# A minibinder against a fungal galacturonidase

A tyrosine on one of the target's strands lay beneath arginine and valine side chains of the starting binder. Around it, the site extended over neighbouring strands and loops to a nonpolar stretch near the N-terminus. The target was galacturonan 1,4-alpha-galacturonidase from Hypocreomycetidae, possibly just one domain of it, and the binder was a 67-residue miniprotein. All structures and binding effects described here were computed, and none was measured.

Target sequence: MMFSPQLLVGLLNLPSLALASPHASPQSIPDDQRYCHVPASCSHGGDDAPRILAAIKKCNNGGTVVLDKVYRIASPLDLTFLQHIDIVITGEIHFADEDVYYWAENSFKYKFQNQSVFWKLGGEDVNIYGDLGNDKSVIDGHGQAYWEEIRTNKSLFRPMLFAFDGMHGAVMSNLRMRNPPHWFNIIANSSDILISNIHLNATSLNRVVIANSDGWDTIRI

Starting binder: MKEKTYREVVGDGVLVITMKDKTMIIKYADISGEEPKPTAYLFTFKSEKDMLEFYKQLLELVKEIKQ

Computed backbone of the complex, before any changes:
Amino acid sequence: MMFSPQLLVGLLNLPSLALASPHASPQSIPDDQRYCHVPASCSHGGDDAPRILAAIKKCNNGGTVVLDKVYRIASPLDLTFLQHIDIVITGEIHFADEDVYYWAENSFKYKFQNQSVFWKLGGEDVNIYGDLGNDKSVIDGHGQAYWEEIRTNKSLFRPMLFAFDGMHGAVMSNLRMRNPPHWFNIIANSSDILISNIHLNATSLNRVVIANSDGWDTIRI
Amino acid sequence: MKEKTYREVVGDGVLVITMKDKTMIIKYADISGEEPKPTAYLFTFKSEKDMLEFYKQLLELVKEIKQ
């Protein structure tokens, strides 16, 4: 079956029988999904972490959070309570870098080898994804500020971008990860995780570090 | 078959295709504004084979739209 591109766009945006299949009889049904958009502080040096947290709490248990703007995160996000939630990142997430010592002190710590992370992500049935069809869907750790500071302070804690911590059933896909202050990400006490279609810039290497994993875990890159 | 879900950003919206047993649910919601405009369809198939063939056709349509 062949369709023109213009017809295909119309079919996805209209509730019609144009996708008729000889194998099925479609029924229109209500979509009861909740959607939570997050306004951004824009370029005014604000911290978007509280607004992101509030939206995630509002849409937890069946909803979809839409992060479609340029967000600045300047405080730690403990997101280990997630349940049946989609987090769609079509915008950009930037970890604040004007005070690397704030993050060195306040990032989430893991005892092995002085590891820390900006975020903790955990819970059940969590889907985090973006769109590689444009130049957005970015998570940026702004690692340059840390690299410069460690020349004079070699004991500086440098956060990794995230940890999966107590995560059971997750998809993370179609994202750009840039400039982690530290090279790895953590998977701790987690299972059934799919990571795919992650674009890395030339100055960062995103490796997944599995720590305290129970049973068998699925990771796909 | 056990539940499988495909998720993709298509245009200004999110496409979600969920398959379980012989049932497929296709949801699309334009999320560009504060009031999303969701649509959802339920398909019931005679067999899992027929459902998977239709799923492959849907993925080809998505691929063409994103070109």

Each step altered the current lead, the best design up to that point, and was compared with it.

## 1. Lys27→Arg + Tyr41→Ile

Predicted binding was essentially unchanged by Lys27→Arg + Tyr41→Ile. On the binder's third strand, arginine only grazed target Asp31 and Gln33, as lysine had. On the fourth, isoleucine exchanged the tyrosine's contact with target Ser28 for Leu12, Asn13 and Pro26. More nonpolar packing appeared elsewhere, while binder Phe54 left target Ser21. The rearrangement brought no net benefit, and the starting design remained the lead.

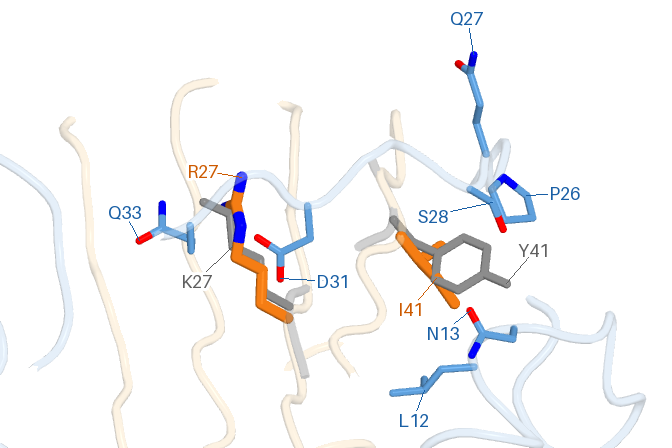
Tyr41→Ile and Lys27→Arg near target Leu12, Asn13, Pro26, Ser28, Asp31 and Gln33, with old side chains gray, new ones orange and target residues blue. These views use one predicted model apiece and draw its polar contacts as dashes; the text goes by what most predictions agree on, which may be fewer bonds.

## 2. Lys27→Arg + Leu42→Arg

Lys27→Arg + Leu42→Arg gave a predicted gain. The pose shifted, and this time binder Arg27 formed a salt bridge with target Asp31. Arg42, on the fourth strand, preserved the leucine's backbone hydrogen bond to target Gln27 and its packing on Ile29. The salt bridge plausibly helped, but Arg27 had not formed it in step 1, so it may have depended on the accompanying substitution and shift. Both arginines were carried forward.

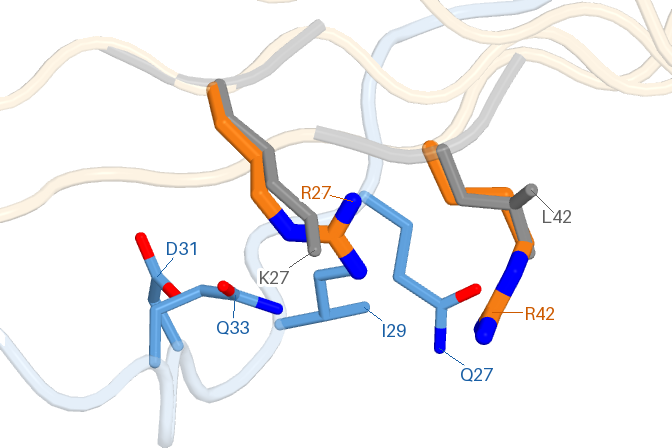
Leu42→Arg and Lys27→Arg with target Gln27, Ile29, Asp31 and Gln33.

## 3. Glu8→Asp + Val14→Gln

With Glu8→Asp + Val14→Gln, the design scored far below the current lead, and no reliable pose emerged. Binder Glu8, on the first strand, had hardly reached target Asn174, whereas Val14, on the second, had rested against target Val88 and Tyr129. A longer, polar amide on that hydrophobic patch seemed the likelier cause, although the substitutions were not tested separately. Neither was kept.

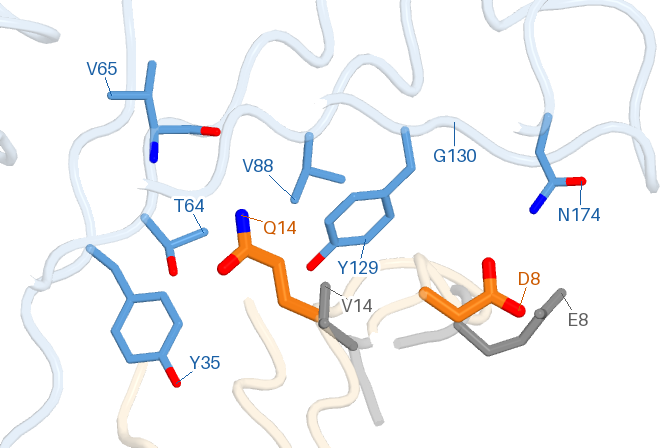
Val14→Gln and Glu8→Asp, laid onto the earlier design's pose, near target Val88, Tyr129 and Asn174.

## 4. Arg7→Tyr + Gly11→Ser

Arg7→Tyr + Gly11→Ser made predicted binding much weaker. Arg7, on the binder's first strand, had formed a salt bridge with target Asp86, hydrogen-bonded to Asn127 and lain against Tyr129. Tyrosine retained the latter two interactions and reached target Val171, but it had no charge to offer Asp86. Binder Ser11, in a loop, merely brushed target Pro5. The missing ion pair was a reasonable explanation, though losing a flexible glycine could also have mattered. The pair was discarded.

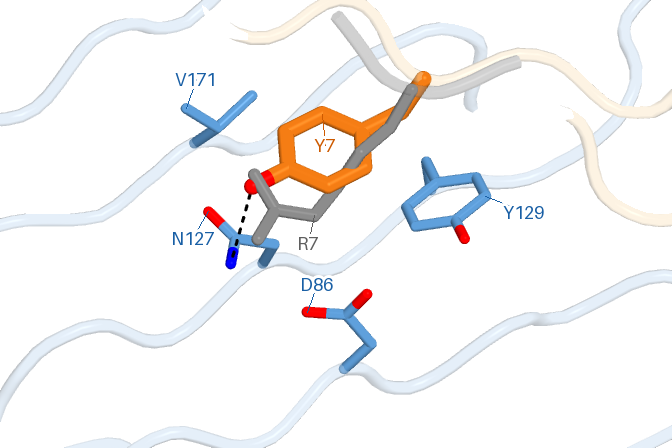
Arg7→Tyr with target Asp86, Asn127, Tyr129 and Val171.

## 5. Val16→Lys + Ile26→Val

The variant bearing Val16→Lys + Ile26→Val was superior by the score. Neither original strand residue had touched the target consistently. Binder Lys16 now reached target Asp86 to form a salt bridge and hydrogen-bonded to Gln33 and Thr64, while Val26 lightly touched target Leu12. Binder Arg27 also settled against target Gln33, and Phe45 lost contact with target His23. A long, cationic side chain suited this polar, acidic spot and probably supplied the benefit, though it was not isolated. Both substitutions entered the lead.

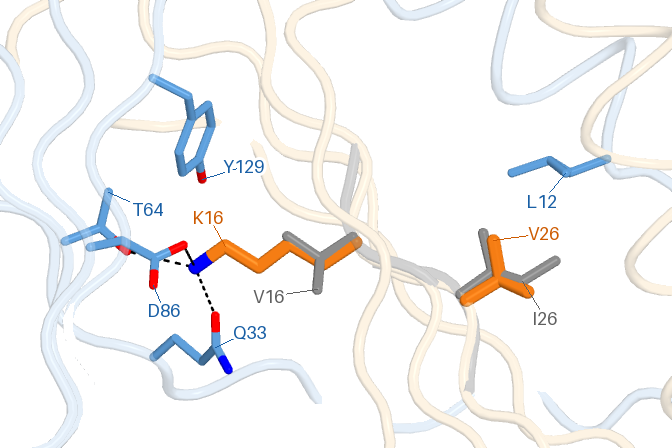
Val16→Lys and Ile26→Val with target Leu12, Gln33, Thr64 and Asp86.

## 6. Phe43→Leu

Phe43→Leu left the design level with the current lead by the score. On the binder's fourth strand, the smaller leucine still covered target Ala24 and Pro26 but no longer reached Leu17. An aromatic ring was apparently dispensable where another hydrophobic side chain could take its place. The lead retained phenylalanine.

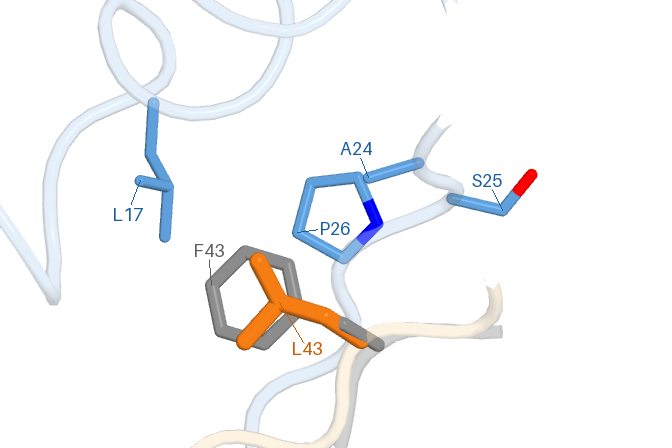
Phe43→Leu with target Leu17, Ala24 and Pro26.

## 7. Arg7→Phe + Tyr28→Met

A large predicted loss followed Arg7→Phe + Tyr28→Met. Binder Phe7 packed against target Asn127, Tyr129 and Val171 but supplied neither the salt bridge to Asp86 nor the hydrogen bond to Asn127. On the third strand, Met28 touched target Leu7 in place of the tyrosine's partners Phe3, Pro5 and Leu8. The pose moved, binder Lys16 lost its hydrogen bonds, and binder Glu8 approached the like-charged target Asp131.

Together with step 4, this suggested that an aromatic ring could not replace the arginine's charge, although each case included a second substitution. The lead stayed as it was.

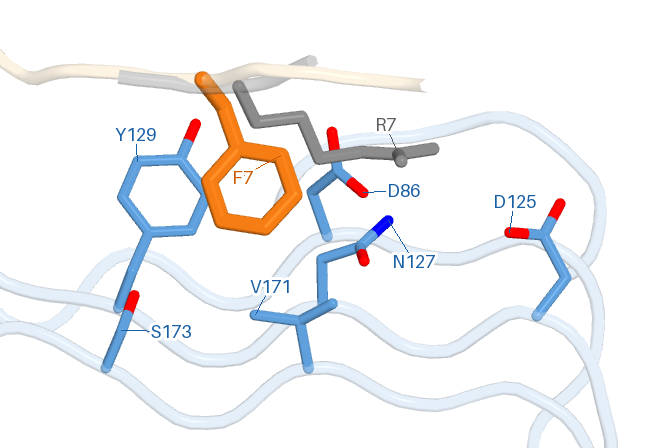
Arg7→Phe with target Asp86, Asn127, Tyr129 and Val171.

## 8. Gln57→Lys + Ile65→Thr

Gln57→Lys + Ile65→Thr produced neither a predicted gain nor a loss. Both positions lay in the binder's helix. Lys57 gave up the glutamine's contact with target Ala20, while Thr65 kept the isoleucine's contacts with target Phe3 and Leu11 and added Leu7. Threonine, also branched and bearing a methyl group, seemed adequate for this patch. Neither substitution was adopted.

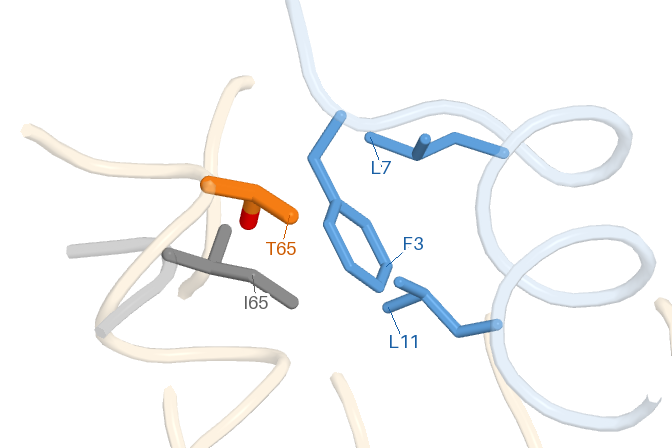
Ile65→Thr with target Phe3, Leu7 and Leu11.

## 9. Gly11→Val + Pro36→Phe

Gly11→Val + Pro36→Phe was markedly inferior by the score, and the binder could not be placed with confidence. Its Gly11 had only skimmed target Phe3, while Pro36, in another loop, had sat against target Tyr35 and His37. Valine may have strained the glycine's loop, or phenylalanine may have crowded the target's rings; the result could not distinguish these possibilities. Both were dropped.

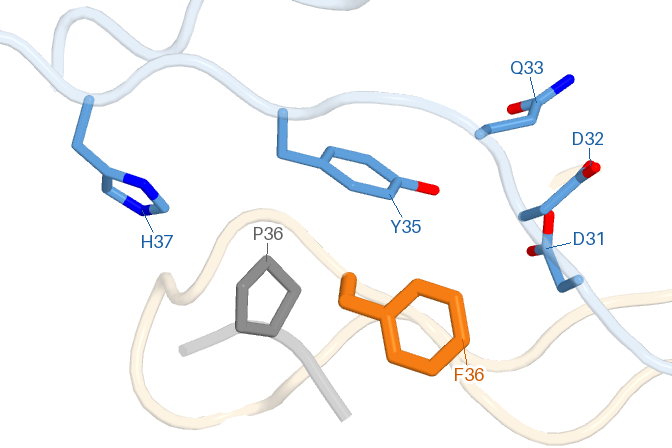
Pro36→Phe, laid onto the earlier design's pose, near target Tyr35 and His37.

## 10. Gly33→Tyr + Lys46→Leu

The loop substitutions Gly33→Tyr + Lys46→Leu scored about the same as the current lead. Binder residue 33 kept its hydrogen bond to target His37, which used the backbone and so needed no particular side chain. Leu46 lay against target His23, as the lysine had. Binder Phe45 and Phe54 lost contact with target Ala24 and Ser21, respectively, at no evident net cost. The variant was set aside.

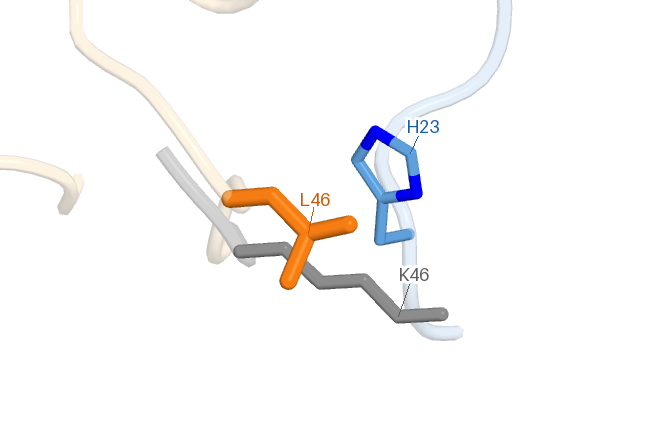
Lys46→Leu with target His23.

## 11. Leu58→Phe + Ile65→Leu

Predicted binding held steady with Leu58→Phe + Ile65→Leu. In the binder's helix, Phe58 packed against target Leu8, Leu11, Leu12 and Leu17, a surface the leucine had scarcely reached. Leu65 added target Met1 and Leu7 to the existing contacts with Phe3 and Leu11. The chemistry was well matched, and the contacts did not explain the absence of a gain. The lead was unchanged.

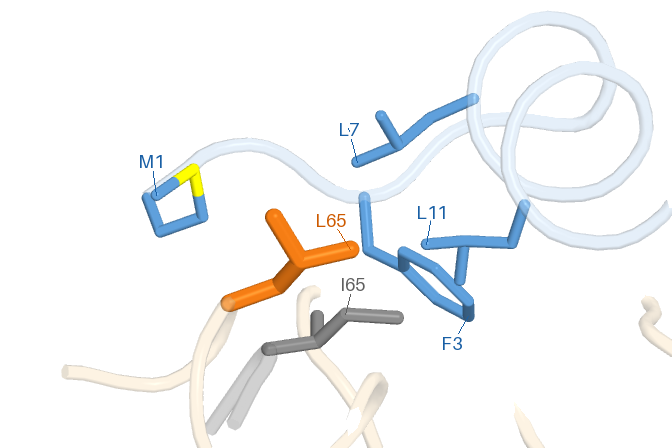
Ile65→Leu with target Met1, Phe3, Leu7 and Leu11.

## 12. Pro36→Ala

Pro36→Ala made predicted binding stronger. The binder's alanine stayed against target Tyr35 but gave up the proline's contact with His37, and nearby binder Glu34 gained a backbone hydrogen bond to that histidine. Removing the proline ring may have let the loop settle more favorably. Alongside step 9, this was consistent with a preference for a small residue here. Binder Arg7 lost its hydrogen bond to target Asn127, which suggested that bond was not essential. Ala36 was carried forward.

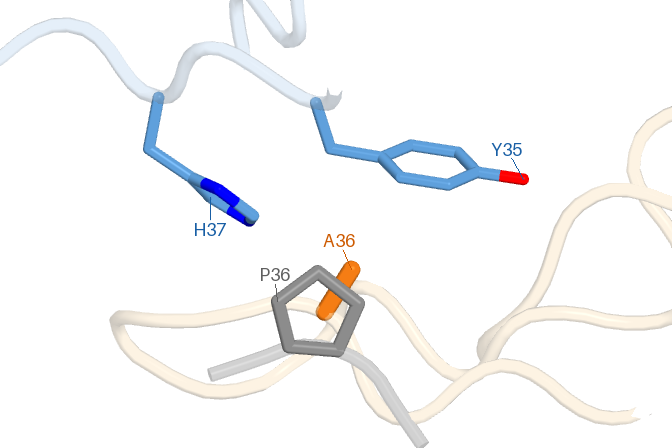
Pro36→Ala with target Tyr35 and His37.

## 13. Asp12→Glu + Lys46→Phe

Asp12→Glu + Lys46→Phe made no appreciable difference to predicted binding. In the binder's loops, Glu12 lost the aspartate's faint contact with target Phe3, and Phe46 packed more fully against target His23 than lysine had. Binder Phe54 gained target Pro22, while Lys66 lost its salt bridge to target Asp131. These changes may have cancelled, or each may have counted for little. Neither substitution was retained.

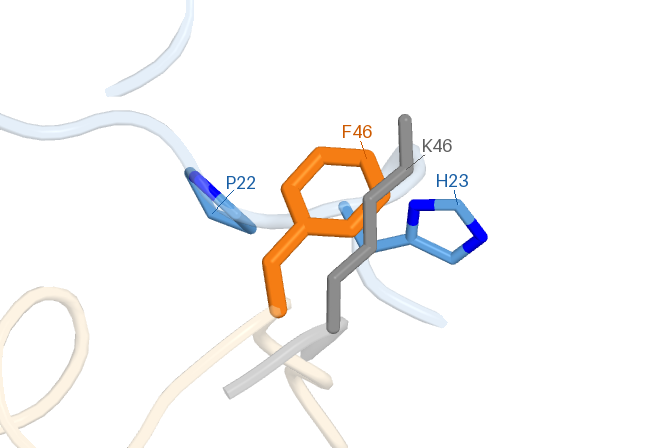
Lys46→Phe with target Pro22 and His23.

## 14. Thr39→Ala + Tyr41→Thr

By the score, Thr39→Ala + Tyr41→Thr matched the current lead. On the binder's fourth strand, residue 39 remained in marginal contact with target Asp31. Thr41 left target Ser28, hydrogen-bonded to Asn13 and packed on Pro26. As in step 1, position 41 found new partners without a net advantage, suggesting a permissive site. The lead stood.

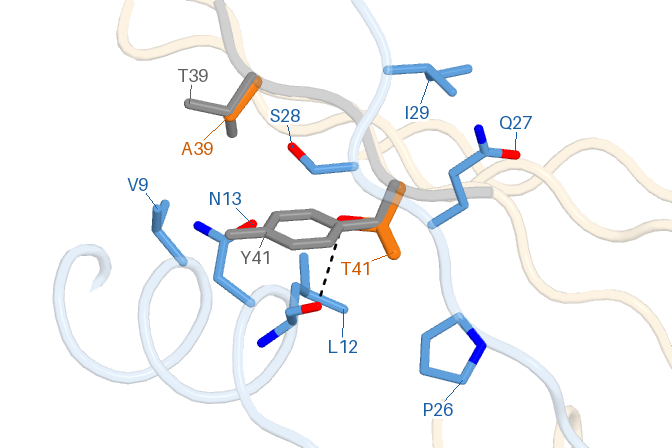
Tyr41→Thr and Thr39→Ala near target Asn13, Pro26, Ser28 and Ile29.

## 15. Ile31→Gln + Ala40→Leu

Ile31→Gln + Ala40→Leu brought a steep predicted loss, with no dependable pose. Binder Ile31, in a loop, had packed on target Val66 and made a backbone hydrogen bond to His37. Ala40, on the fourth strand, had paired backbone to backbone with target Ile29 and lain against Asp31. Glutamine may have spoiled the nonpolar contact, or leucine may have been too bulky for the strand pairing. Neither was kept.

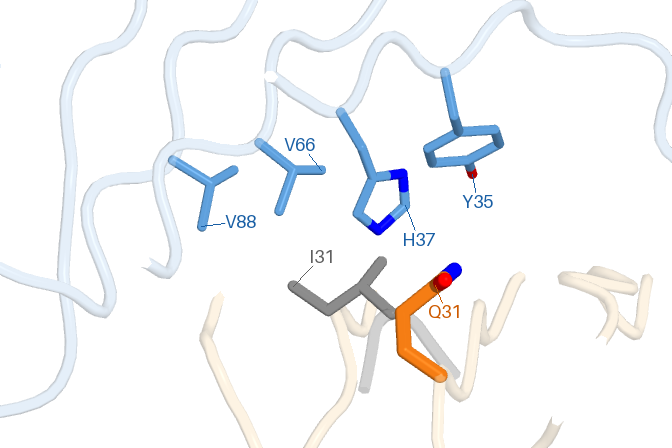
Ile31→Gln, laid onto the earlier design's pose, near target Tyr35, His37, Val66 and Val88.

## The final design and the target's preferences

The best design overall was the lead from step 12, carrying Val16→Lys + Ile26→Val + Lys27→Arg + Pro36→Ala + Leu42→Arg. It scored far above the starting binder, and its interface was predicted with confidence.

Final binder: MKEKTYREVVGDGVLKITMKDKTMIVRYADISGEEAKPTAYRFTFKSEKDMLEFYKQLLELVKEIKQ

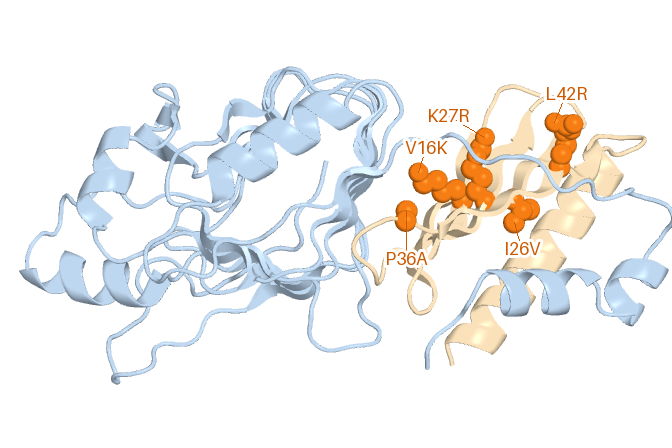
The whole final complex, with the target pale blue, the binder pale orange and the side chains that differ from the start as orange spheres.

The predictions favored long, positively charged side chains facing the target's aspartates: binder Arg7 and Lys16 at Asp86, and Arg27, introduced together with Arg42, at Asp31. Beside these, they favored compact hydrophobic residues, with binder Val14 on target Val88 and Tyr129 and binder Ile31 on target Val66. Backbone hydrogen bonds completed the interface, joining binder Ala40 and Arg42 to target Ile29 and Gln27, and the binder's 31–34 loop to target His37. Alanine was preferred to proline at binder position 36, the only gain traced to a single substitution.

Binder positions 41, 43, 46 and 65 tolerated the alternatives tried, and extra packing on the target's N-terminal leucines brought no predicted gain. The changes to avoid, all inferred from paired substitutions, were aromatic residues at binder position 7, glutamine at 14 or 31, bulky side chains at 36 or 40, and possibly replacement of Gly11 or Tyr28.